# Minibinder mutations against an Enterocloster DUF4240 domain-containing protein

Target sequence: MDKDNEVKKERKYYTSGPGKPPIFIQAILYEKKMSAIDFFHLTDACLDWEKQGDDIAVIEPLVTLLAAWGDDLIFAFHDTMAELLYSLDTQKIAGDIYKDRSFSADEFLYIRCAALINSKRYYNDIVSGRRKLKGSLSFESILSVPAFAWARVHGKPENEYPHTTKYCYETMSNIEGWKGKTERED

Starting binder, 63 residues: MKKEIIKRMKELADDPDASNELLGLLAIMYRIASEEYGDDYLDDEDVKEAKEIFQDYLRKYLN

Modelled complex:
Amino acid sequence: MDKDNEVKKERKYYTSGPGKPPIFIQAILYEKKMSAIDFFHLTDACLDWEKQGDDIAVIEPLVTLLAAWGDDLIFAFHDTMAELLYSLDTQKIAGDIYKDRSFSADEFLYIRCAALINSKRYYNDIVSGRRKLKGSLSFESILSVPAFAWARVHGKPENEYPHTTKYCYETMSNIEGWKGKTERED
Amino acid sequence: MKKEIIKRMKELADDPDASNELLGLLAIMYRIASEEYGDDYLDDEDVKEAKEIFQDYLRKYLN
């Protein structure tokens, strides 16, 4: 008899469906849209930073919670993540990081990701220009959360993830943010 | 009302079926504090306490 297969009340709870979602999740599922406030509530509440150093363990609670209510929640989370990253994809923000070092498009994306898992205050200060994005902080693994949650729901590989977000967040996809400011000042 | 939410969260902290209600209560706490303090809502001591209750619950039942 395997210890992991011990029959207890806890196993019943573990294998049960999630039950009725909280009101704010019900609203997201109905609208198929996640507000920035709800996005930051989830990243603030559902990342396990006591596991820092093991990114898969840090993101695991968030993956589990998104997988609990299926594709519409996962895709809404991903769309909001993409929009928030798109808003940080600007020449000015990159310039604050890359004055004295070589530009890397992938590194800039991962540095932008750190603004999503820090706090709503940090994010809003960066996008408004009140604060500079710290080039020393990055967190690529938040990008894996939607595909990991989806793969768990469907029992399929993450690379079969089907959703295309409304905003592309690859570096320099935000064309307006990369029109040279000095040329416009001329 | 924030103290009442914390009291309810403490009542639920050892119930393995309470994850949805706890997440919902924490989301209400965040909204109340955000209305008072804007983006500084995580500095609120009641928010910090509610978040700690939820994080301990996560580690016990959801990880």

The site on the target, a DUF4240 domain-containing protein from Enterocloster, was a mix of helix and loop. Binder helix 2 lay against a largely nonpolar patch formed by target Pro22, Phe24 and Trp69, and extended to target His41 and Asp44. The following binder loop placed Asp39 and Asp40 against target Lys120 and Arg121. Binder helix 3 ran past target Ala45 and Leu47 to the acidic pair Asp48 and Glu50.

All structures and outcomes described here came from model predictions, and none from experiments. Each variant was made from, and compared with, the best design up to that point, called the working design. Mutations always refer to the binder.

Variant 1. Y30L replaced a helix 2 tyrosine that packed against target His41 and Asp44 and hydrogen-bonded to Asp44. Once the mutation was made, the predicted interaction with the target was undermined, and the starting binder remained the working design. Leu30 kept only the His41 contact, although binder Leu26 now met target Ala45 and binder Tyr41 met target Asp44. Leucine is shorter than tyrosine and has no hydroxyl, so the lost link to Asp44 may have mattered in this background.

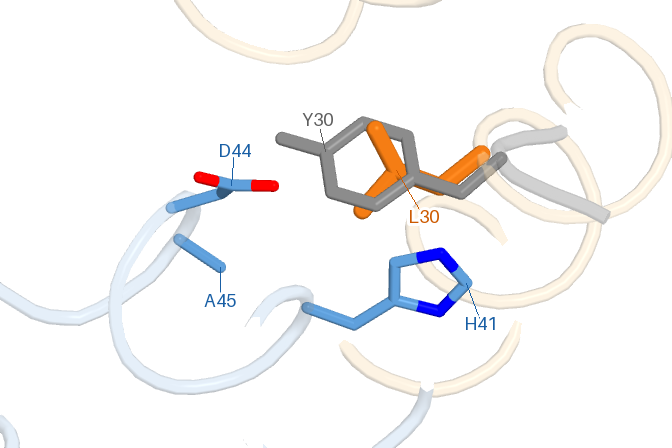
Y30L beside target His41, Asp44 and Ala45, with the old side chain in gray, the new one in orange and target residues in blue. Here and below, any dashes link polar atoms that lie close in one sampled model; the discussion ignores those that don't recur across predictions.

Variant 2. E45P changed a glutamate near the start of helix 3 that had no consistent contact with the target. In silico, the mutation raised affinity, and it was carried into the working design. Pro45 made no lasting contact either, so the interface did not explain the gain. Proline restricts the backbone and often fits the first turn of a helix, so it may have helped to position helix 3.

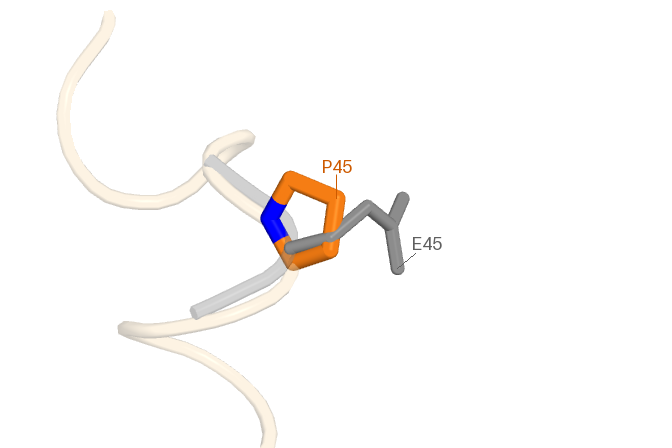
E45P, with no target residue near enough to be drawn.

Variant 3. L23Y altered a helix 2 leucine that rested on target Pro22, Phe24 and Trp69. In terms of binding the target, it presumably made the binder inferior to the working design, and it was dropped. Tyr23 kept Pro22 and Trp69 and reached target Ile25 and Leu42, but left Phe24, which binder Ile28 and Arg31 now touched. Binder Asn20 also gained a hydrogen bond to target Trp69. Despite these additions, the larger ring and its polar hydroxyl probably fitted the nonpolar patch less well than leucine.

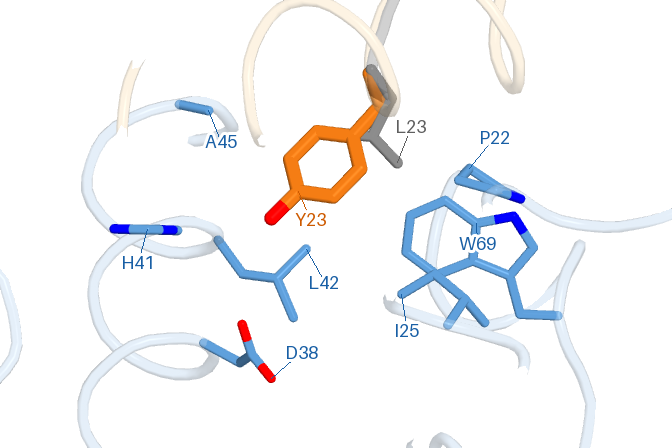
L23Y among target Pro22, Ile25, Asp38, His41, Leu42, Ala45 and Trp69.

Variant 4. Q55F exchanged a helix 3 glutamine that hydrogen-bonded to the backbone of target Asp44, Ala45 and Leu47. The variant was predicted to bind far more weakly than the working design and was discarded. Phe55 lay against target Ala45, Cys46, Leu47 and Asp48, and binder Leu23 picked up target Leu65, but the glutamine's hydrogen bonds were gone. An amide can both donate to and accept from exposed backbone, whereas a phenyl ring probably covered those polar groups without satisfying them.

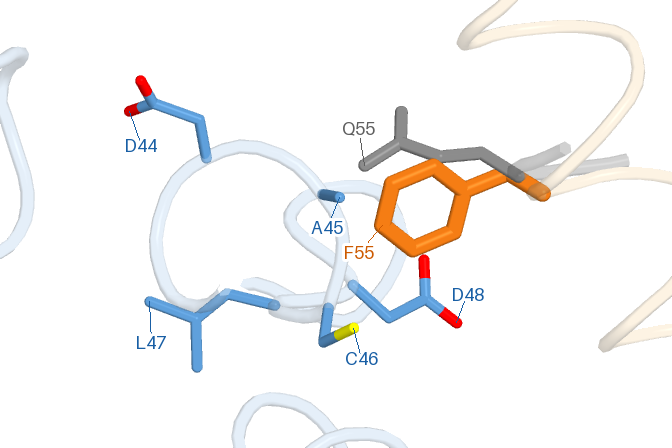
Q55F next to the target stretch from Asp44 to Asp48.

Variant 5. L42F changed a loop leucine that leaned on target Asp44. With the mutation in place, the modelled interaction was about as strong as before, so the working design kept Leu42. The phenylalanine contacted target Ser119 and Arg121 instead of Asp44. It seemed to trade one modest contact with polar surface for another, with nothing gained from the extra bulk.

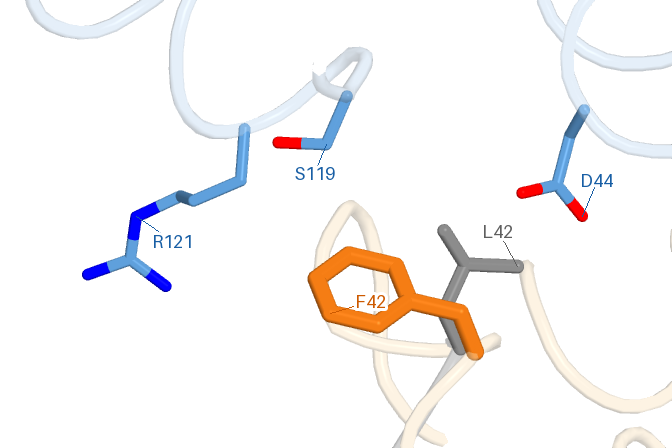
L42F with target Asp44, Ser119 and Arg121.

Variant 6. F54Q replaced a helix 3 phenylalanine that sat against target Ala45. In silico, affinity was essentially unaltered, and the mutation was not kept. The binder shifted on the target, and Gln54 hydrogen-bonded to target Tyr14. Binder Ser19 and Asn20 bonded to the backbone of target Tyr14 and Thr15, respectively, and binder Leu23 moved from target Pro22 to Tyr14. Asn20 gave up its contacts with target Lys20 and Trp69. The gains and losses apparently balanced, so the tie did not mean that the two side chains did the same job.

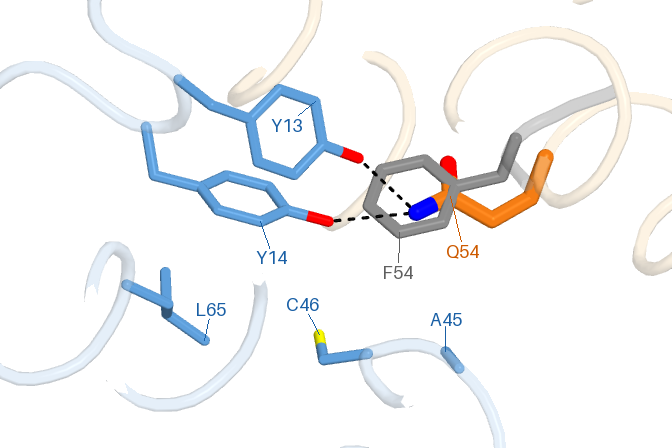
F54Q with target Tyr13, Tyr14, Ala45, Cys46 and Leu65.

Variant 7. G24N+Y30F+F54L changed two positions in helix 2 and one in helix 3. Gly24 had grazed target Pro22 and Phe24, Tyr30 had packed against target His41 and bonded to Asp44, and Phe54 had rested on target Ala45. The combination presumably left binding on par with the working design, and none of it was adopted. Asn24 met Pro22 and hydrogen-bonded to the backbone of target Ile23. Phe30 lay against His41, Asp44 and Ala45 without a hydrogen bond, while Leu54 only brushed Ala45. New contacts, including one from binder Asn20 to the backbone of target Pro18, may have offset the losses, but the individual effects could not be separated.

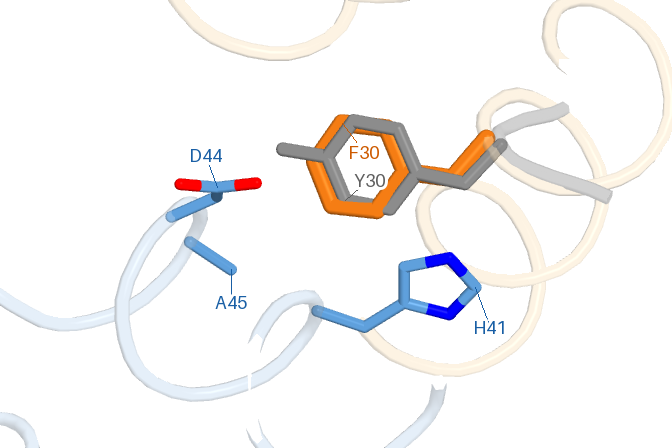
The Y30F mutation of this variant beside target His41, Asp44 and Ala45.

Variant 8. R59F substituted a helix 3 arginine that packed against target Asp48 and Glu50 and formed salt bridges with both. The variant was expected to bind much more weakly than the working design and was set aside. Phe59 merely rested against Asp48. The likely cause was that two neighbouring carboxylates lost their positive partner and faced a nonpolar ring instead.

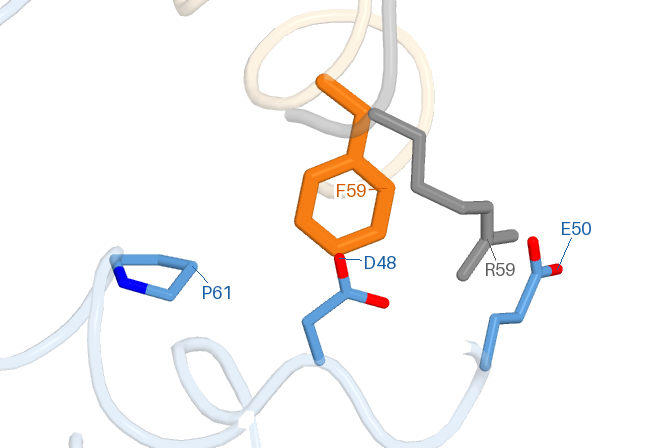
R59F near target Asp48, Glu50 and Pro61.

Variant 9. Y30L was tried again, now with Pro45 in the binder, where Tyr30 still touched target His41 and hydrogen-bonded to Asp44. This time the predicted interaction was preserved, and the working design stayed as it was. As in variant 1, Leu30 touched only His41, while binder Leu26 and Tyr41 gained target Ala45 and Asp44. The contacts did not explain the different outcomes. Together with variant 7, this suggested that the tyrosine's hydrogen bond was at most a modest, context-dependent benefit.

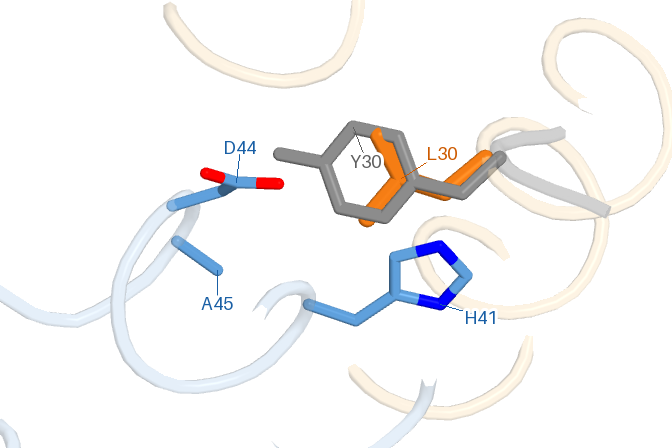
Y30L in the Pro45 background, with target His41, Asp44 and Ala45.

Variant 10. L23D+R59F+Y61W changed the leucine on target Pro22, Phe24 and Trp69, the arginine paired with target Asp48 and Glu50, and a helix 3 tyrosine lying against target Tyr13. In silico, the combination lowered affinity sharply, and it was rejected. No reliable placement of the binder emerged, so new contacts could not be read. R59F had been very damaging alone and may have been enough to account for this. An aspartate facing a nonpolar patch plausibly added a penalty, but neither L23D nor Y61W was tested separately.

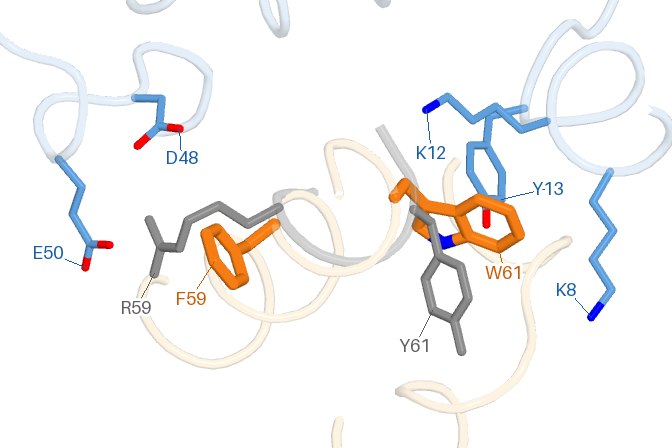
R59F and Y61W, with the variant laid onto the earlier design's pose, near target Lys8, Lys12, Tyr13, Asp48 and Glu50.

Variant 11. A27V enlarged a helix 2 alanine that touched target Phe24. In terms of predicted binding, it made the binder superior to the working design, and it was carried forward alongside E45P. Val27 reached both Phe24 and target His41, and its two extra methyl groups probably filled spare room between the rings. Nearby, binder Leu23 exchanged target Pro22 for Leu65, binder Leu26 met target Ala45, and binder Tyr30 bonded to the backbone of target Asp44. The gain came even though binder Asn20 lost its bond to the backbone of target Lys20.

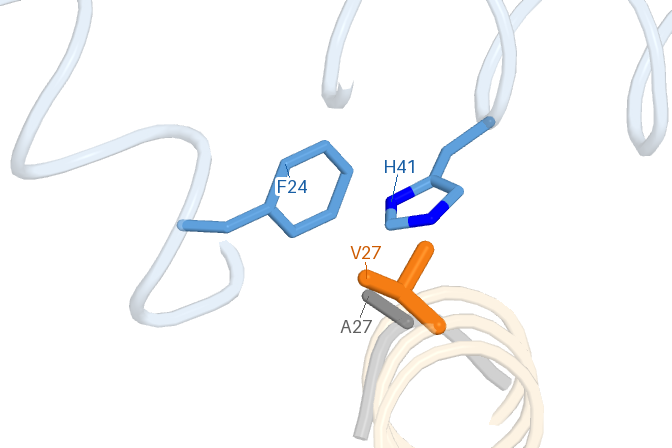
A27V with target Phe24 and His41.

Variant 12. D17N neutralised an aspartate in the loop before helix 2 that had no persistent target contact. The variant was predicted to bind about as well as the working design and was not retained. Asn17 just grazed target Pro18, while binder Leu23 moved back from target Leu65 to Pro22 and binder Phe54 took up Leu65. The charge at this peripheral position seemed to matter little.

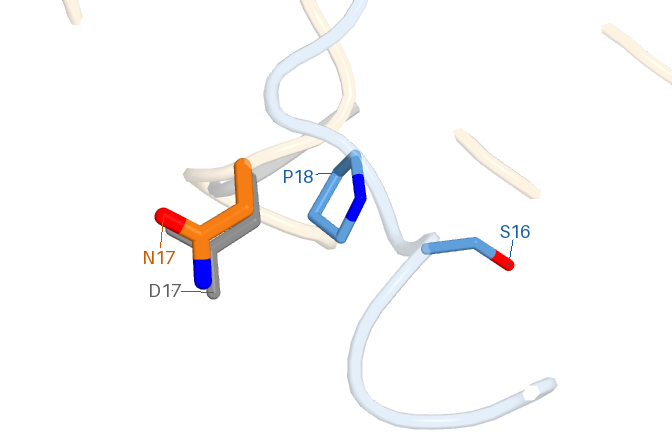
D17N near target Ser16 and Pro18.

Variant 13. P16A changed the adjacent loop proline, which made only glancing contact with target Thr15. Once it was made, the computed interaction remained much the same, and the working design kept Pro16. Ala16 had no regular partner on the target, and binder Tyr30 lost its bond to the backbone of target Asp44. Neither that bond nor the rigidity of the proline appeared essential.

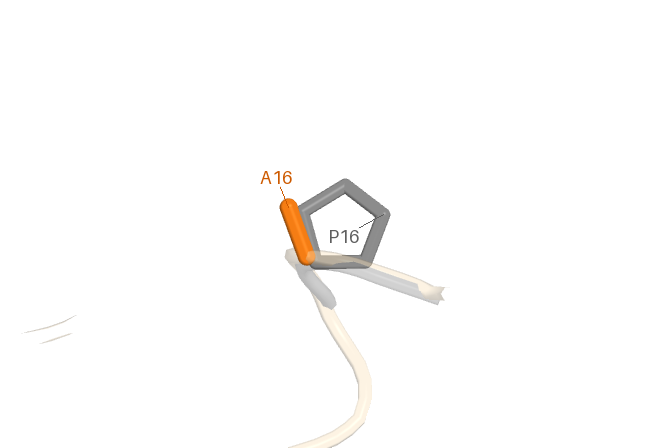
P16A, with no target residue within drawing range.

Variant 14. E52R reversed the charge of a helix 3 glutamate that did not steadily engage the target. In silico, affinity did not change appreciably, and the mutation was left out. Arg52 found no stable partner, although target Glu50 was in the vicinity. A positive charge near the acidic patch was apparently of little use unless it was placed to form a salt bridge.

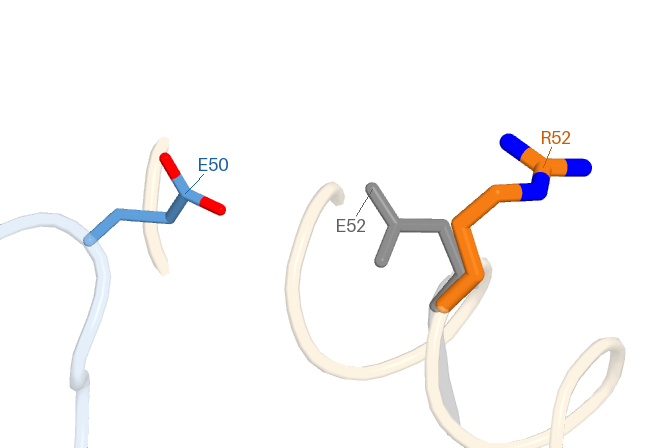
E52R with target Glu50.

Variant 15. G24V added a side chain to the helix 2 glycine that lightly touched target Pro22. It presumably made the binder far inferior to the working design in binding the target, and it was abandoned. Val24 packed against Pro22, but the whole binder shifted. Contacts were lost between binder Asn20 and target Pro22, binder Val27 and target His41, and binder Asp40 and target Arg121. Asparagine had been accommodated here in variant 7, albeit with other mutations, so glycine was not strictly required. Valine branches right next to the backbone and probably pushed the helix out of place at this close approach.

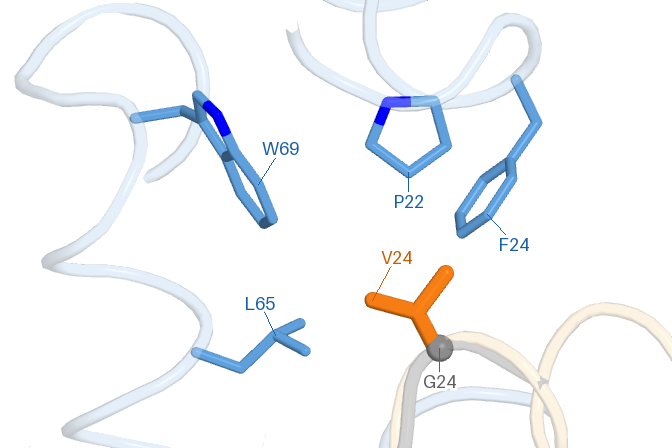
G24V, with the old binder laid onto the new pose, beside target Pro22, Phe24, Leu65 and Trp69.

Variant 16. S19T+L42N+K51Q changed one residue each in helix 2, the following loop and helix 3. Ser19 had hydrogen-bonded to the backbone of target Thr15, Leu42 had leaned on target Asp44, and Lys51 had bonded to the Asp44 backbone. The variant was predicted to bind more strongly and became the working design. Thr19 only skimmed target Leu65, Asn42 hydrogen-bonded to Asp44, and Gln51 kept the backbone bond. Binder Asn20 regained the backbone of target Lys20, and binder Leu23 left target Leu65 for Pro22 and Trp69, while binder Tyr30 and Tyr41 each lost a contact with Asp44. An amide plausibly suited that carboxylate better than leucine or phenylalanine at position 42, but no single mutation could be credited.

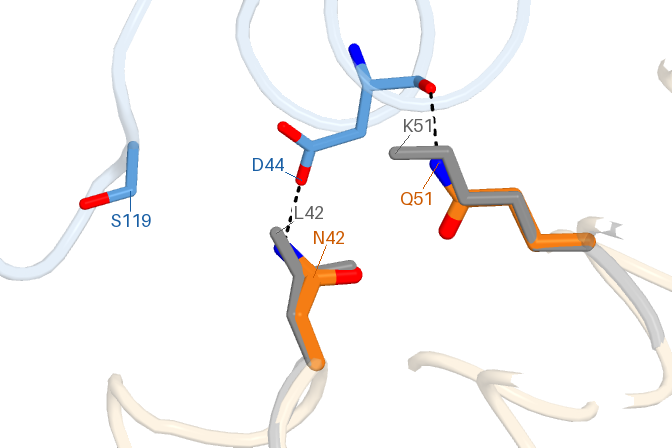
L42N and K51Q with target Asp44 and Ser119.

The best design overall was variant 16, which carried S19T+A27V+L42N+E45P+K51Q. It was predicted to bind far better than the starting binder, and its interface was modelled with confidence.

Final binder: MKKEIIKRMKELADDPDATNELLGLLVIMYRIASEEYGDDYNDDPDVKEAQEIFQDYLRKYLN

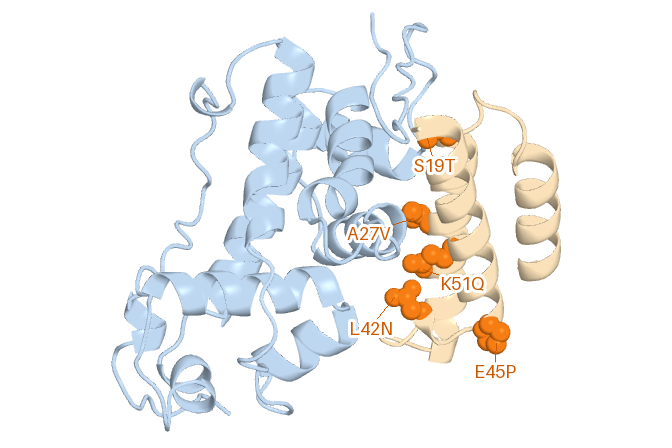
The final complex, with the target in pale blue, the binder in pale orange and the side chains that differ from the start as orange spheres.

Against this target, the predictions favored two polar anchors on binder helix 3: an amide at position 55 to bond with the backbone of target Ala45 and Leu47, and an arginine at 59 to pair with target Asp48 and Glu50. On helix 2 they favored medium-sized aliphatic side chains, with Leu23 on target Pro22, Phe24 and Trp69, and Val27 against target Phe24 and His41. Glycine at 24 suited the close approach to target Pro22, and proline at 45 helped without touching the target.

Around target Asp44, the best model used the hydrogen-bonding side chains of binder Tyr41, Asn42 and Gln51, though their separate contributions were not established. Binder Asn20 on the backbone of target Lys20, and the salt bridges from binder Arg31, Asp39 and Asp40 to target Asp38, Lys120 and Arg121, completed the polar contacts, but these residues were never mutated. Binder positions 16, 17, 52 and 54 tolerated the changes tried, and position 30 did so in some backgrounds. The predictions argued most strongly against phenylalanine at 55 or 59 and valine at 24, and also against tyrosine at 23.